# Side-chain replacements in a minibinder designed against a thioredoxin-like protein

The target was a thiol-disulfide isomerase or thioredoxin from Pseudomonadales, possibly one domain of a larger protein, and the binder was a 67-residue minibinder.

Target sequence: MLNIWATWCLPCREEMPTLDSLQAQLGGEQFEVVALSVDHAGISVVEKFYRKTGIQHLRQYIDPSTLATSTLGIEGVPTTLLIDHNGREIGRLVGAAEWDSPAMMDLMTRAIDGIRN

Starting binder sequence: RARRYGSHEFEPPVLIYDARTGDVLVLFAAPRTPRDPARRVVLIRVGRGASDADVERAAREADRILQ

The predicted pose of the binder on its target:
């Protein structure tokens, strides 16, 4: 799962704790939430947000080249890509979600179990 | 600017850094095709200090994943 976000984006900030919860519960060899910040100010603003919000399981990814958004066809934040084990983008959601909701947890668990079968 | 690796032609790779550790994920994207309209995206972890050789190795692994 690849999430594109920014510290100045209110819907992004609101959903980030649910992404951290999803990573805590489902993260492993078969699944990772990659939270990629588009903040150009570098790590300091991302680190401050993680510390203030209490994010514990998500890594703090940045793209110094600024090319990820154009490469992925990202028009706005937040945008989340679901990518399968063959590198196919099987889903894209524009906007925030409750990623650790029972429905999302069930969906992601089925996707992970499908990889094993 | 697309570059061919094995059976796939990739956009220029994007280096995504874990700002705490310096670990690198290399993002490869392949163009959509009429046969497969889904965007193809692979993230390969190469660890700290992604050299040109590390990126080339990652590209070959991404090519294998995409078949």
């Amino acid at each position: 799962m690849l999430n594109i976000w920014a510290t100045w984006c209110l819907p992004c900030r609101e959903e980030m704790p649910t992404l951290d919860s999803l990573q805590a519960q489902l993260g492993g060899e078969q699944f990772e939430v990659v939270a990629l910040s588009v903040d150009h100010a570098g790590i300091s603003v991302v680190e401050k947000f993680y510390r203030k919000t209490g994010i514990q399981h998500l890594r703090q990814y940045i793209d110094p080249s600024t090319l990820a958004t154009s490469t992925l066809g990202i028009e706005g934040v937040p945008t989340t890509l679901l990518i399968d084990h063959n590198g196919r983008e099987i889903g894209r959601l524009v906007g925030a979600a409750e990623w650790d909701s029972p429905a999302m947890m069930d969906l992601m668990t089925r996707a992970i179990d499908g990889i094993r079968n | 600017r697309a570059r061919r690796y094995g059976s796939h032609e990739f956009e220029p790779p994007v280096l995504i850094y874990d700002a705490r550790t310096g670990d690198v994920l290399v993002l490869f994207a392949a163009p959509r095709t009429p046969r497969d309209p889904a965007r193809r995206v692979v993230l390969i972890r190469v660890g700290r200090g992604a050299s040109d050789a590390d990126v080339e190795r990652a590209a070959r692994e991404a090519d294998r994943i995409l078949q």

In the starting complex, the binder's third strand ran along the target loop from Arg59 to Pro64, pairing with its backbone. The third, fourth and fifth strands covered a largely nonpolar target surface that included Val34, Leu36, Tyr61, Leu67, Ala68, Leu72 and Ile83. The fifth strand, the loop before it and the binder's helix met a second target loop, from Asn86 to Glu89.

All structures and binding changes described here were predicted by computation, not observed in experiments. Each variant was built from, and compared with, the running best, which was initially the starting design.

## The two target loops

Replacing binder Ala38 with Leu was predicted to improve binding. This loop alanine had only grazed target Arg88 and Glu89, whereas leucine packed against Arg88. The long aliphatic stem of an arginine offers a nonpolar surface, which the larger side chain was probably able to cover. Binder Leu66 also gained a backbone hydrogen bond to Arg88, and binder Leu27 and Leu43 reached target Ala68 and Leu2, respectively. The variant became the running best.

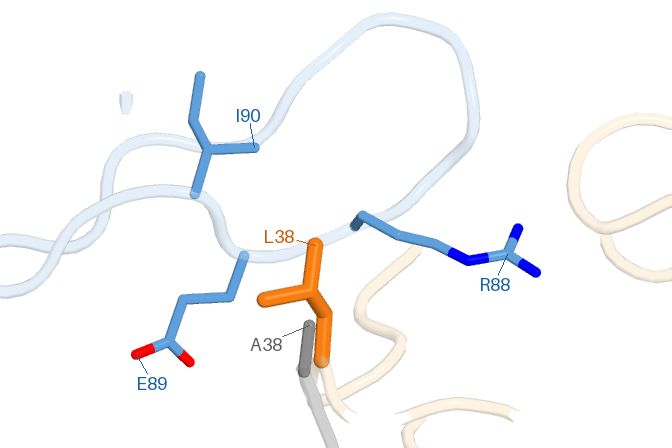
Binder Ala38 to Leu beside target Arg88, Glu89 and Ile90, with the old side chain in gray, the new one in orange and target residues in blue. These views use one predicted model apiece and draw its polar contacts as dashes; the discussion ignores those that don't recur across predictions.

In the modelled complex, the binder Tyr17 to Gly variant bound far less favorably than the running best. The third-strand backbone kept its hydrogen bond to target Ile62, but packing on target Pro64 disappeared, as did contacts of binder Val14, Leu27 and Leu43. Glycine is flexible and a poor strand former, so a loosened strand may have mattered more than the missing ring. The replacement was dropped.

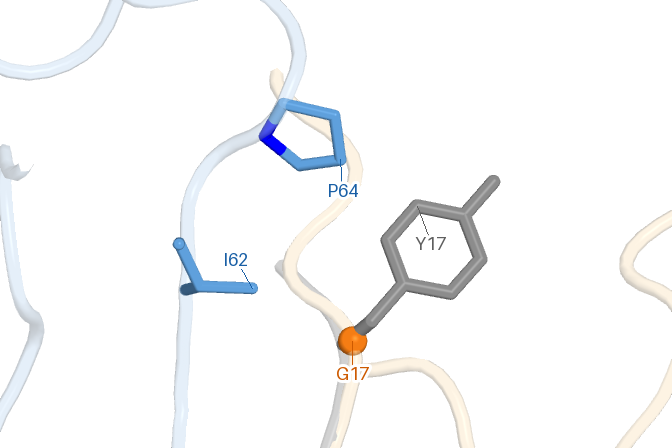
Binder Tyr17 to Gly beside target Ile62 and Pro64.

For binder Arg40 to Lys, predicted affinity was higher than that of the running best. Both side chains, at the start of the fifth strand, packed on target Arg88, and binder Leu43 lost its contact with target Leu2. The charge was conserved, and these contacts did not explain the gain. Lys40 was carried forward alongside Leu38.

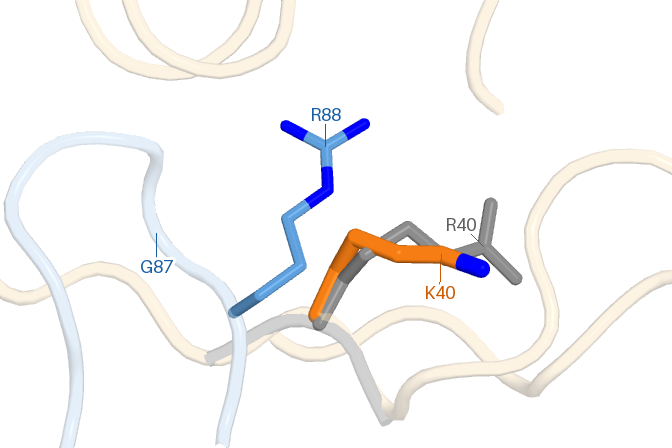
Binder Arg40 to Lys beside target Gly87 and Arg88.

The computed binding of the binder Ile65 to Arg variant paralleled the running best. Isoleucine, near the end of the helix, had packed on target Asn86, while arginine only brushed His85 and Asn86. Binder Val42 gained packing on target Gly87. The contact with this polar turn appeared to contribute little, and the running best was unchanged.

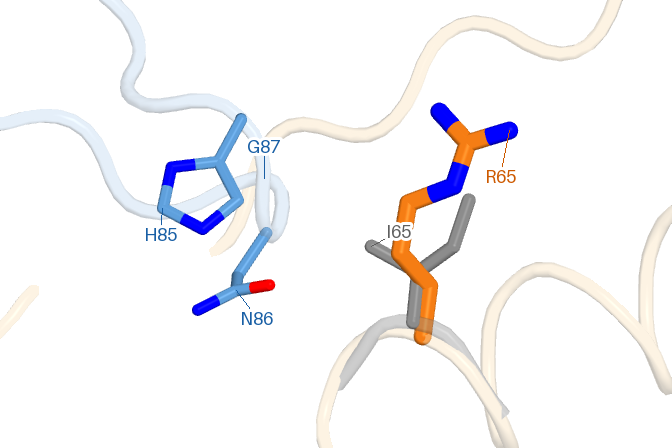
Binder Ile65 to Arg beside target His85, Asn86 and Gly87.

## The patch around target Leu72 and Ile83

Binder Arg39 to Phe had essentially no predicted effect on binding. This loop arginine had donated a hydrogen bond to the backbone of target Leu72, but it also sat near the like charge of target Arg92. Phenylalanine gave up both and packed on Leu72, while keeping the packing and backbone hydrogen bond with target Glu89. Binder Leu27 lost contact with target Ala68. Gains and losses may have cancelled, and Arg39 was retained.

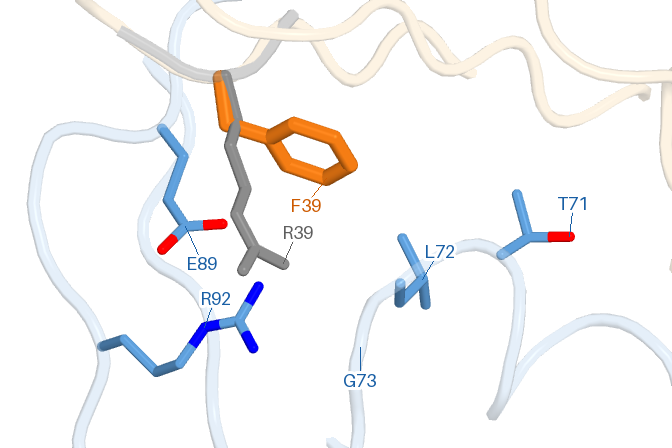
Binder Arg39 to Phe beside target Leu72, Glu89 and Arg92.

Our calculations indicated that binder Val41 to Gln disfavored complex formation. From the fifth strand, valine had packed on target Leu72 and Ile83. Glutamine lost Ile83, and its backbone hydrogen bond moved from target Gly87 to Glu89. Binder Arg39 lost its own backbone bond to Glu89, and binder Leu38 left target Arg88. A polar amide probably suited this nonpolar patch poorly and disturbed the neighboring backbone pairing. Val41 stayed.

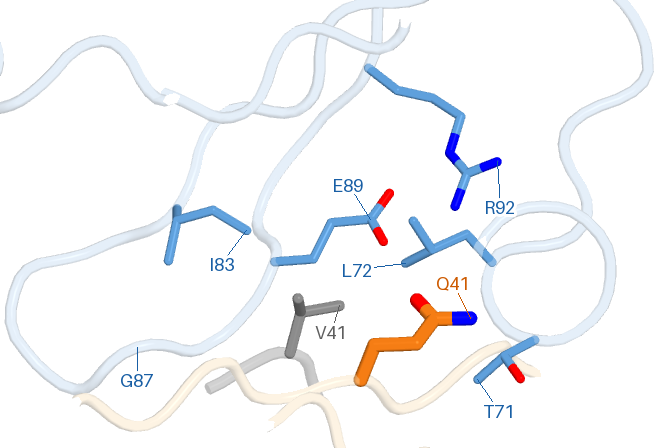
Binder Val41 to Gln beside target Leu72, Ile83, Gly87 and Glu89.

Introducing binder Leu27 to Pro together with Leu66 to Phe was predicted to weaken binding greatly. Leu27, in the fourth strand, had packed on target Ala68 and Leu72, while Leu66, in the helix, had rested on target Gly87 and Arg88. The variant could not be placed reliably on the target, so no new contacts could be assigned. Proline lacks the amide hydrogen needed for strand pairing and may have damaged the sheet, but its effect was not separated from that of the bulkier Phe66. Neither was kept.

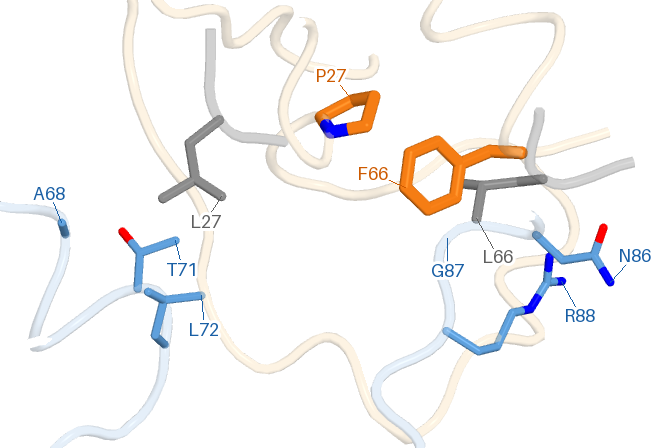
Binder Leu27 to Pro and Leu66 to Phe, overlaid on the earlier design's pose, beside target Ala68, Leu72, Gly87 and Arg88.

In the model, the binder Val41 to Leu variant bound about as favorably as the running best. Leucine preserved the packing on target Leu72 and Ile83 and the backbone hydrogen bond to Gly87. It also reached target Glu89, although binder Arg39 no longer packed there. Set against the glutamine result, this suggested that nonpolar character mattered more than exact size. The replacement was not adopted.

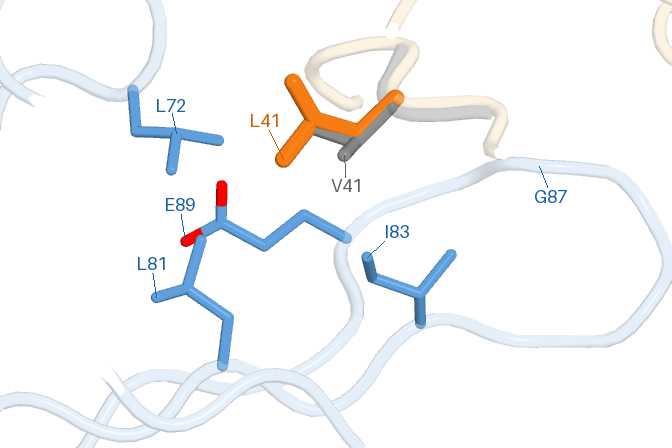
Binder Val41 to Leu beside target Leu72, Ile83, Gly87 and Glu89.

## The edges of the interface

With binder Arg45 to His, predicted affinity was similar to that of the running best. This fifth-strand arginine had formed a salt bridge with target Glu32 and a hydrogen bond to Tyr61, while lying close to the positive Arg59. Histidine made only a hydrogen bond to Glu32. Relief of repulsion may have offset the lost attractions, and the running best stood.

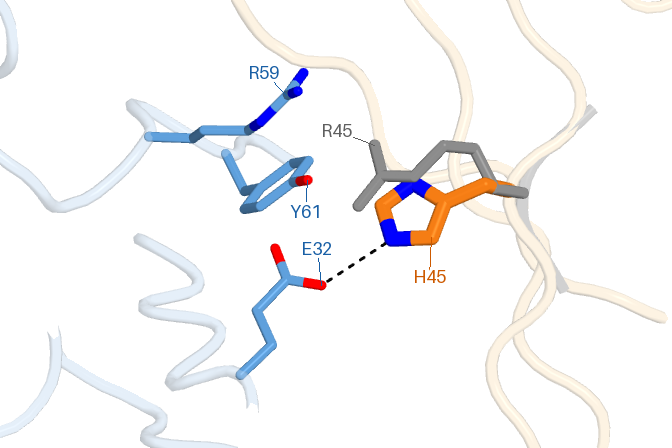
Binder Arg45 to His beside target Glu32, Arg59 and Tyr61.

The binder Tyr17 to Glu variant was computed to match the running best. Glutamate kept the backbone hydrogen bond to target Ile62 and lost the packing on Pro64. Glycine had lost the same packing at a large predicted cost, so its penalty more likely came from backbone flexibility. Tyr17 remained in place.

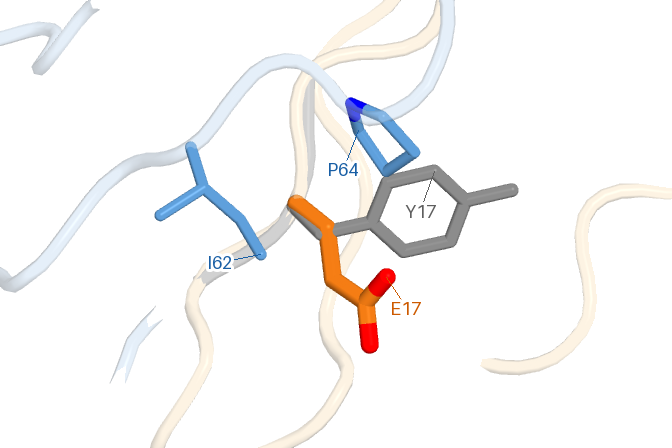
Binder Tyr17 to Glu beside target Ile62 and Pro64.

The combination of binder Arg20 to His and Leu66 to Trp had an unfavorable predicted effect. In the loop after the third strand, histidine packed on target Gln60 as arginine had. Tryptophan gained a hydrogen bond to the backbone of target Gly87 but lost the packing on Arg88. Binder Lys40 also stopped packing on Arg88 while remaining near its like charge. The large indole may have fitted this loop poorly, although a cost from His20 could not be excluded. Both were discarded.

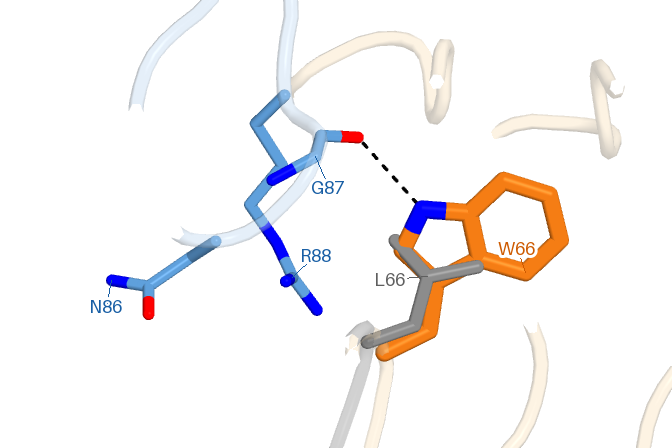
Binder Leu66 to Trp beside target Asn86, Gly87 and Arg88.

Calculations showed binder Glu11 to Arg, paired with Ile65 to Leu, to be roughly neutral toward complex formation. Glu11, in a loop, had scarcely reached target Thr71, whereas arginine packed on it. Leucine met target Asn86 as isoleucine had, and binder Arg39 gained a salt bridge with target Glu89. These peripheral contacts were possibly too exposed to add much, and the pair was not carried forward.

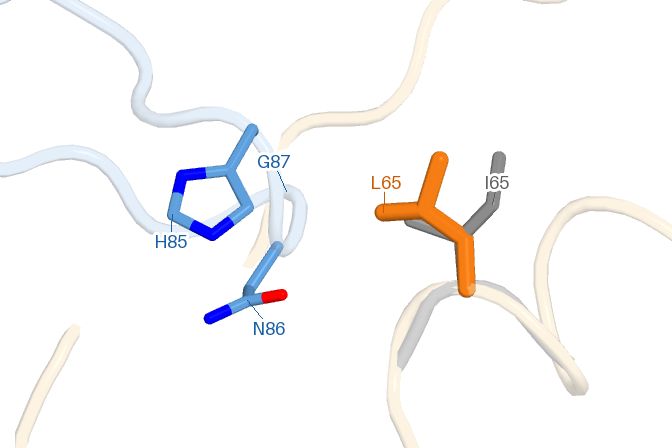
Binder Ile65 to Leu beside target His85, Asn86 and Gly87.

Introducing binder Ala29 to Val with Ile65 to Arg was predicted to improve binding. In the fourth strand, valine packed on target Thr71, which alanine had only skimmed, and Arg65 packed on target Asn86. Binder Glu11, Val41 and Val42 gained contacts with target Thr71, Leu81 and Gly87, respectively, while binder Leu27, Arg39 and Lys40 lost some packing.

Because Arg65 alone had been neutral in the same background, Val29 was the likelier source of the gain, though it was not tested singly. Its branched side chain favors strands and could cover the threonine methyl group. The variant became the running best, with both replacements.

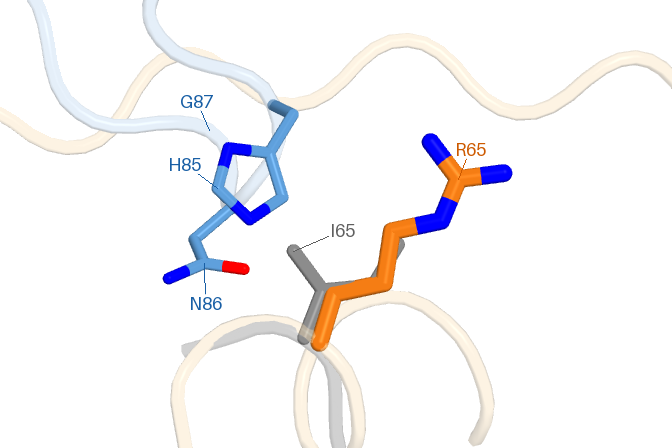
Binder Ile65 to Arg beside target His85, Asn86 and Gly87.

## The face beneath the binder's sheet

The modelled binder Asp23 to Gln variant bound about as well as the running best. Aspartate, in the fourth strand, had formed a salt bridge with target Arg59, while glutamine made no lasting contact. The bridge may have been dispensable because binder Asp18 also paired with Arg59. Asp23 was retained.

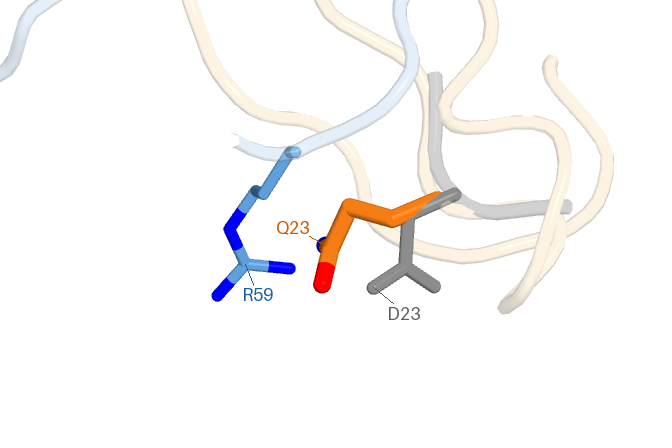
Binder Asp23 to Gln beside target Arg59.

Predicted affinity for binder Tyr17 to Leu was similar to that of the running best. Leucine kept the backbone hydrogen bond to target Ile62 and packed on both Ile62 and Pro64, while binder Asp23 lost its bridge to target Arg59. Tyrosine, glutamate and leucine had thus all served comparably, consistent with a position that acted mainly through its backbone. The running best did not change.

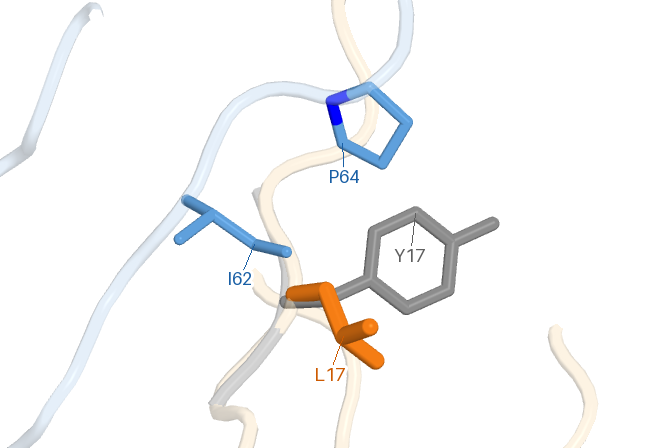
Binder Tyr17 to Leu beside target Ile62 and Pro64.

The variant combining binder Val29 to His and Val41 to Lys was computed to underperform the running best by a wide margin. Histidine still packed on target Thr71. Lysine kept contact with target Leu72 but lost Leu81, Ile83 and the backbone bond to Gly87, instead forming a salt bridge with Glu89 near the positive Arg92. Binder Asp36 and Leu38 both lost hold of target Arg88. The resemblance to Gln41 suggested that polarity at position 41 was again costly, although His29 may have contributed. Neither replacement was kept.

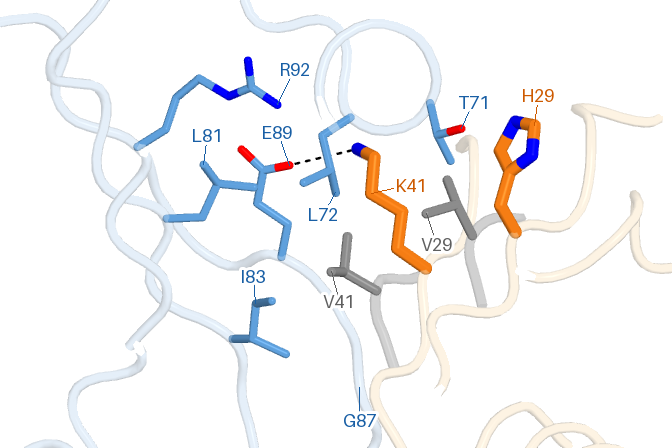
Binder Val29 to His and Val41 to Lys beside target Thr71, Leu72, Leu81, Ile83, Glu89 and Arg92.

The predicted effect of binder Val14 to Tyr was unfavorable. Both third-strand side chains packed on target Leu67, Ala68 and Thr71, and tyrosine added a hydrogen bond to Thr71. Binder Val41 lost contact with target Leu81, while binder Arg39 and Lys40 regained interactions. The contacts did not clearly account for the decline, but the ring may have been too bulky against the target helix. Val14 stayed.

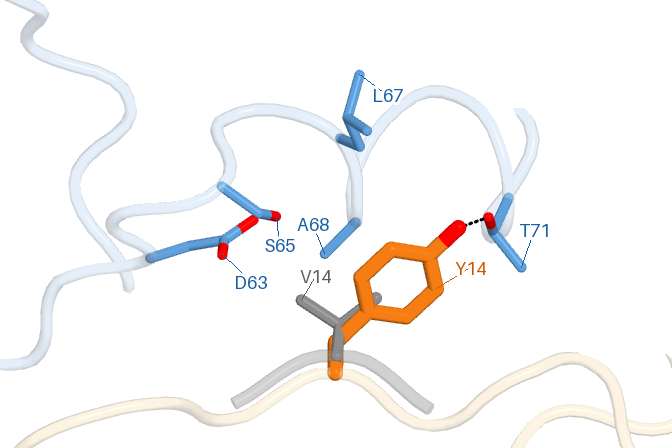
Binder Val14 to Tyr beside target Leu67, Ala68 and Thr71.

Our calculations indicated that binder Arg45 to Pro was about neutral. Proline made no persistent target contact, giving up the interactions with Glu32 and Tyr61 along with the proximity to Arg59. As with histidine, the result suggested that the arginine's attractions and repulsion summed to little. The replacement was not adopted.

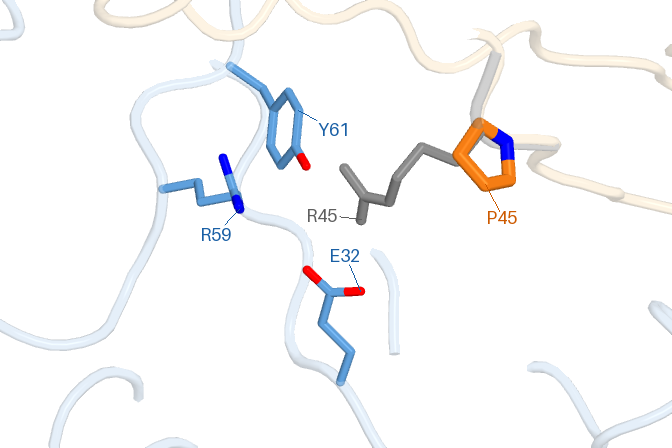
Binder Arg45 to Pro beside target Glu32, Arg59 and Tyr61.

Replacing binder Ile16 with Gln and Arg20 with Glu was predicted to weaken binding greatly. Ile16, in the third strand, had packed on target Leu36 and Tyr61; glutamine kept Leu36 but exchanged Tyr61 for Asp63. Arg20 had by then formed a salt bridge with target Glu47 and packed on Gln60. Glutamate lost both and paired with target Arg59, whose bridge to binder Asp23 disappeared. A polar group on the nonpolar face and crowding of acidic residues around Arg59 were both plausible causes, and they could not be separated. The pair was dropped.

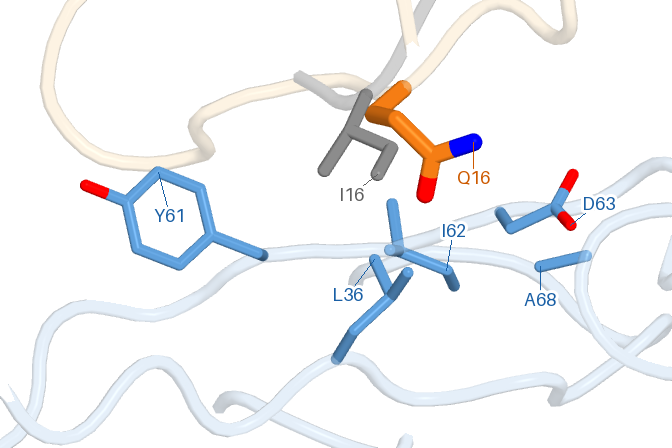
Binder Ile16 to Gln beside target Leu36, Tyr61 and Asp63.

## The resulting design

The best design overall carried Ala29 to Val, Ala38 to Leu, Arg40 to Lys and Ile65 to Arg. It was predicted to bind far better than the starting design, and its interface was modelled with confidence.

Final binder sequence: RARRYGSHEFEPPVLIYDARTGDVLVLFVAPRTPRDPLRKVVLIRVGRGASDADVERAAREADRRLQ

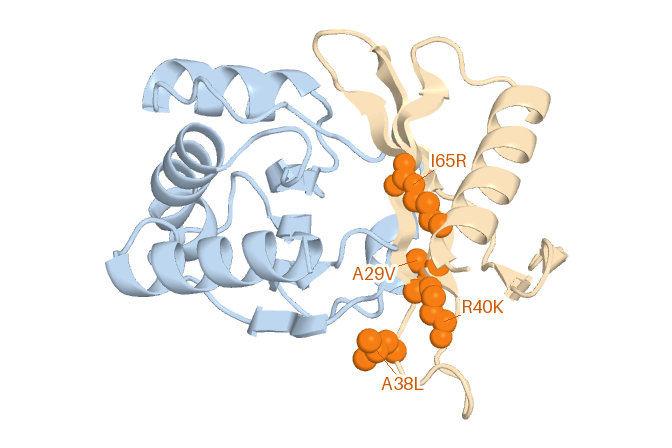
The whole final complex, with the target in pale blue, the binder in pale orange and the side chains that differ from the start as orange spheres.

## What the predictions favored at this site

The predictions favored a binder sheet that paired with the target backbone at Gln60, Ile62, Gly87 and Glu89 and covered the surface between them with aliphatic side chains. Binder position 41 was best served by valine or leucine against target Leu72 and Ile83, and position 14 by valine rather than tyrosine against the target helix. Binder Ile16, Leu25 and Leu27 completed this face, although none was varied alone. At the margins, the models favored leucine at binder position 38 against target Arg88, probably valine at 29 against target Thr71, and lysine at 40 for reasons that remained unclear.

Binder position 17 accepted varied side chains but not glycine, and positions 23, 39, 45 and 65 tolerated the replacements tried. Individual salt bridges at the edge appeared to count for little. The predictions argued against polar residues at binder position 41 and, less firmly because they came in pairs, against glutamine at 16, histidine or glutamate at 20, proline at 27, histidine at 29 and aromatic residues at 66.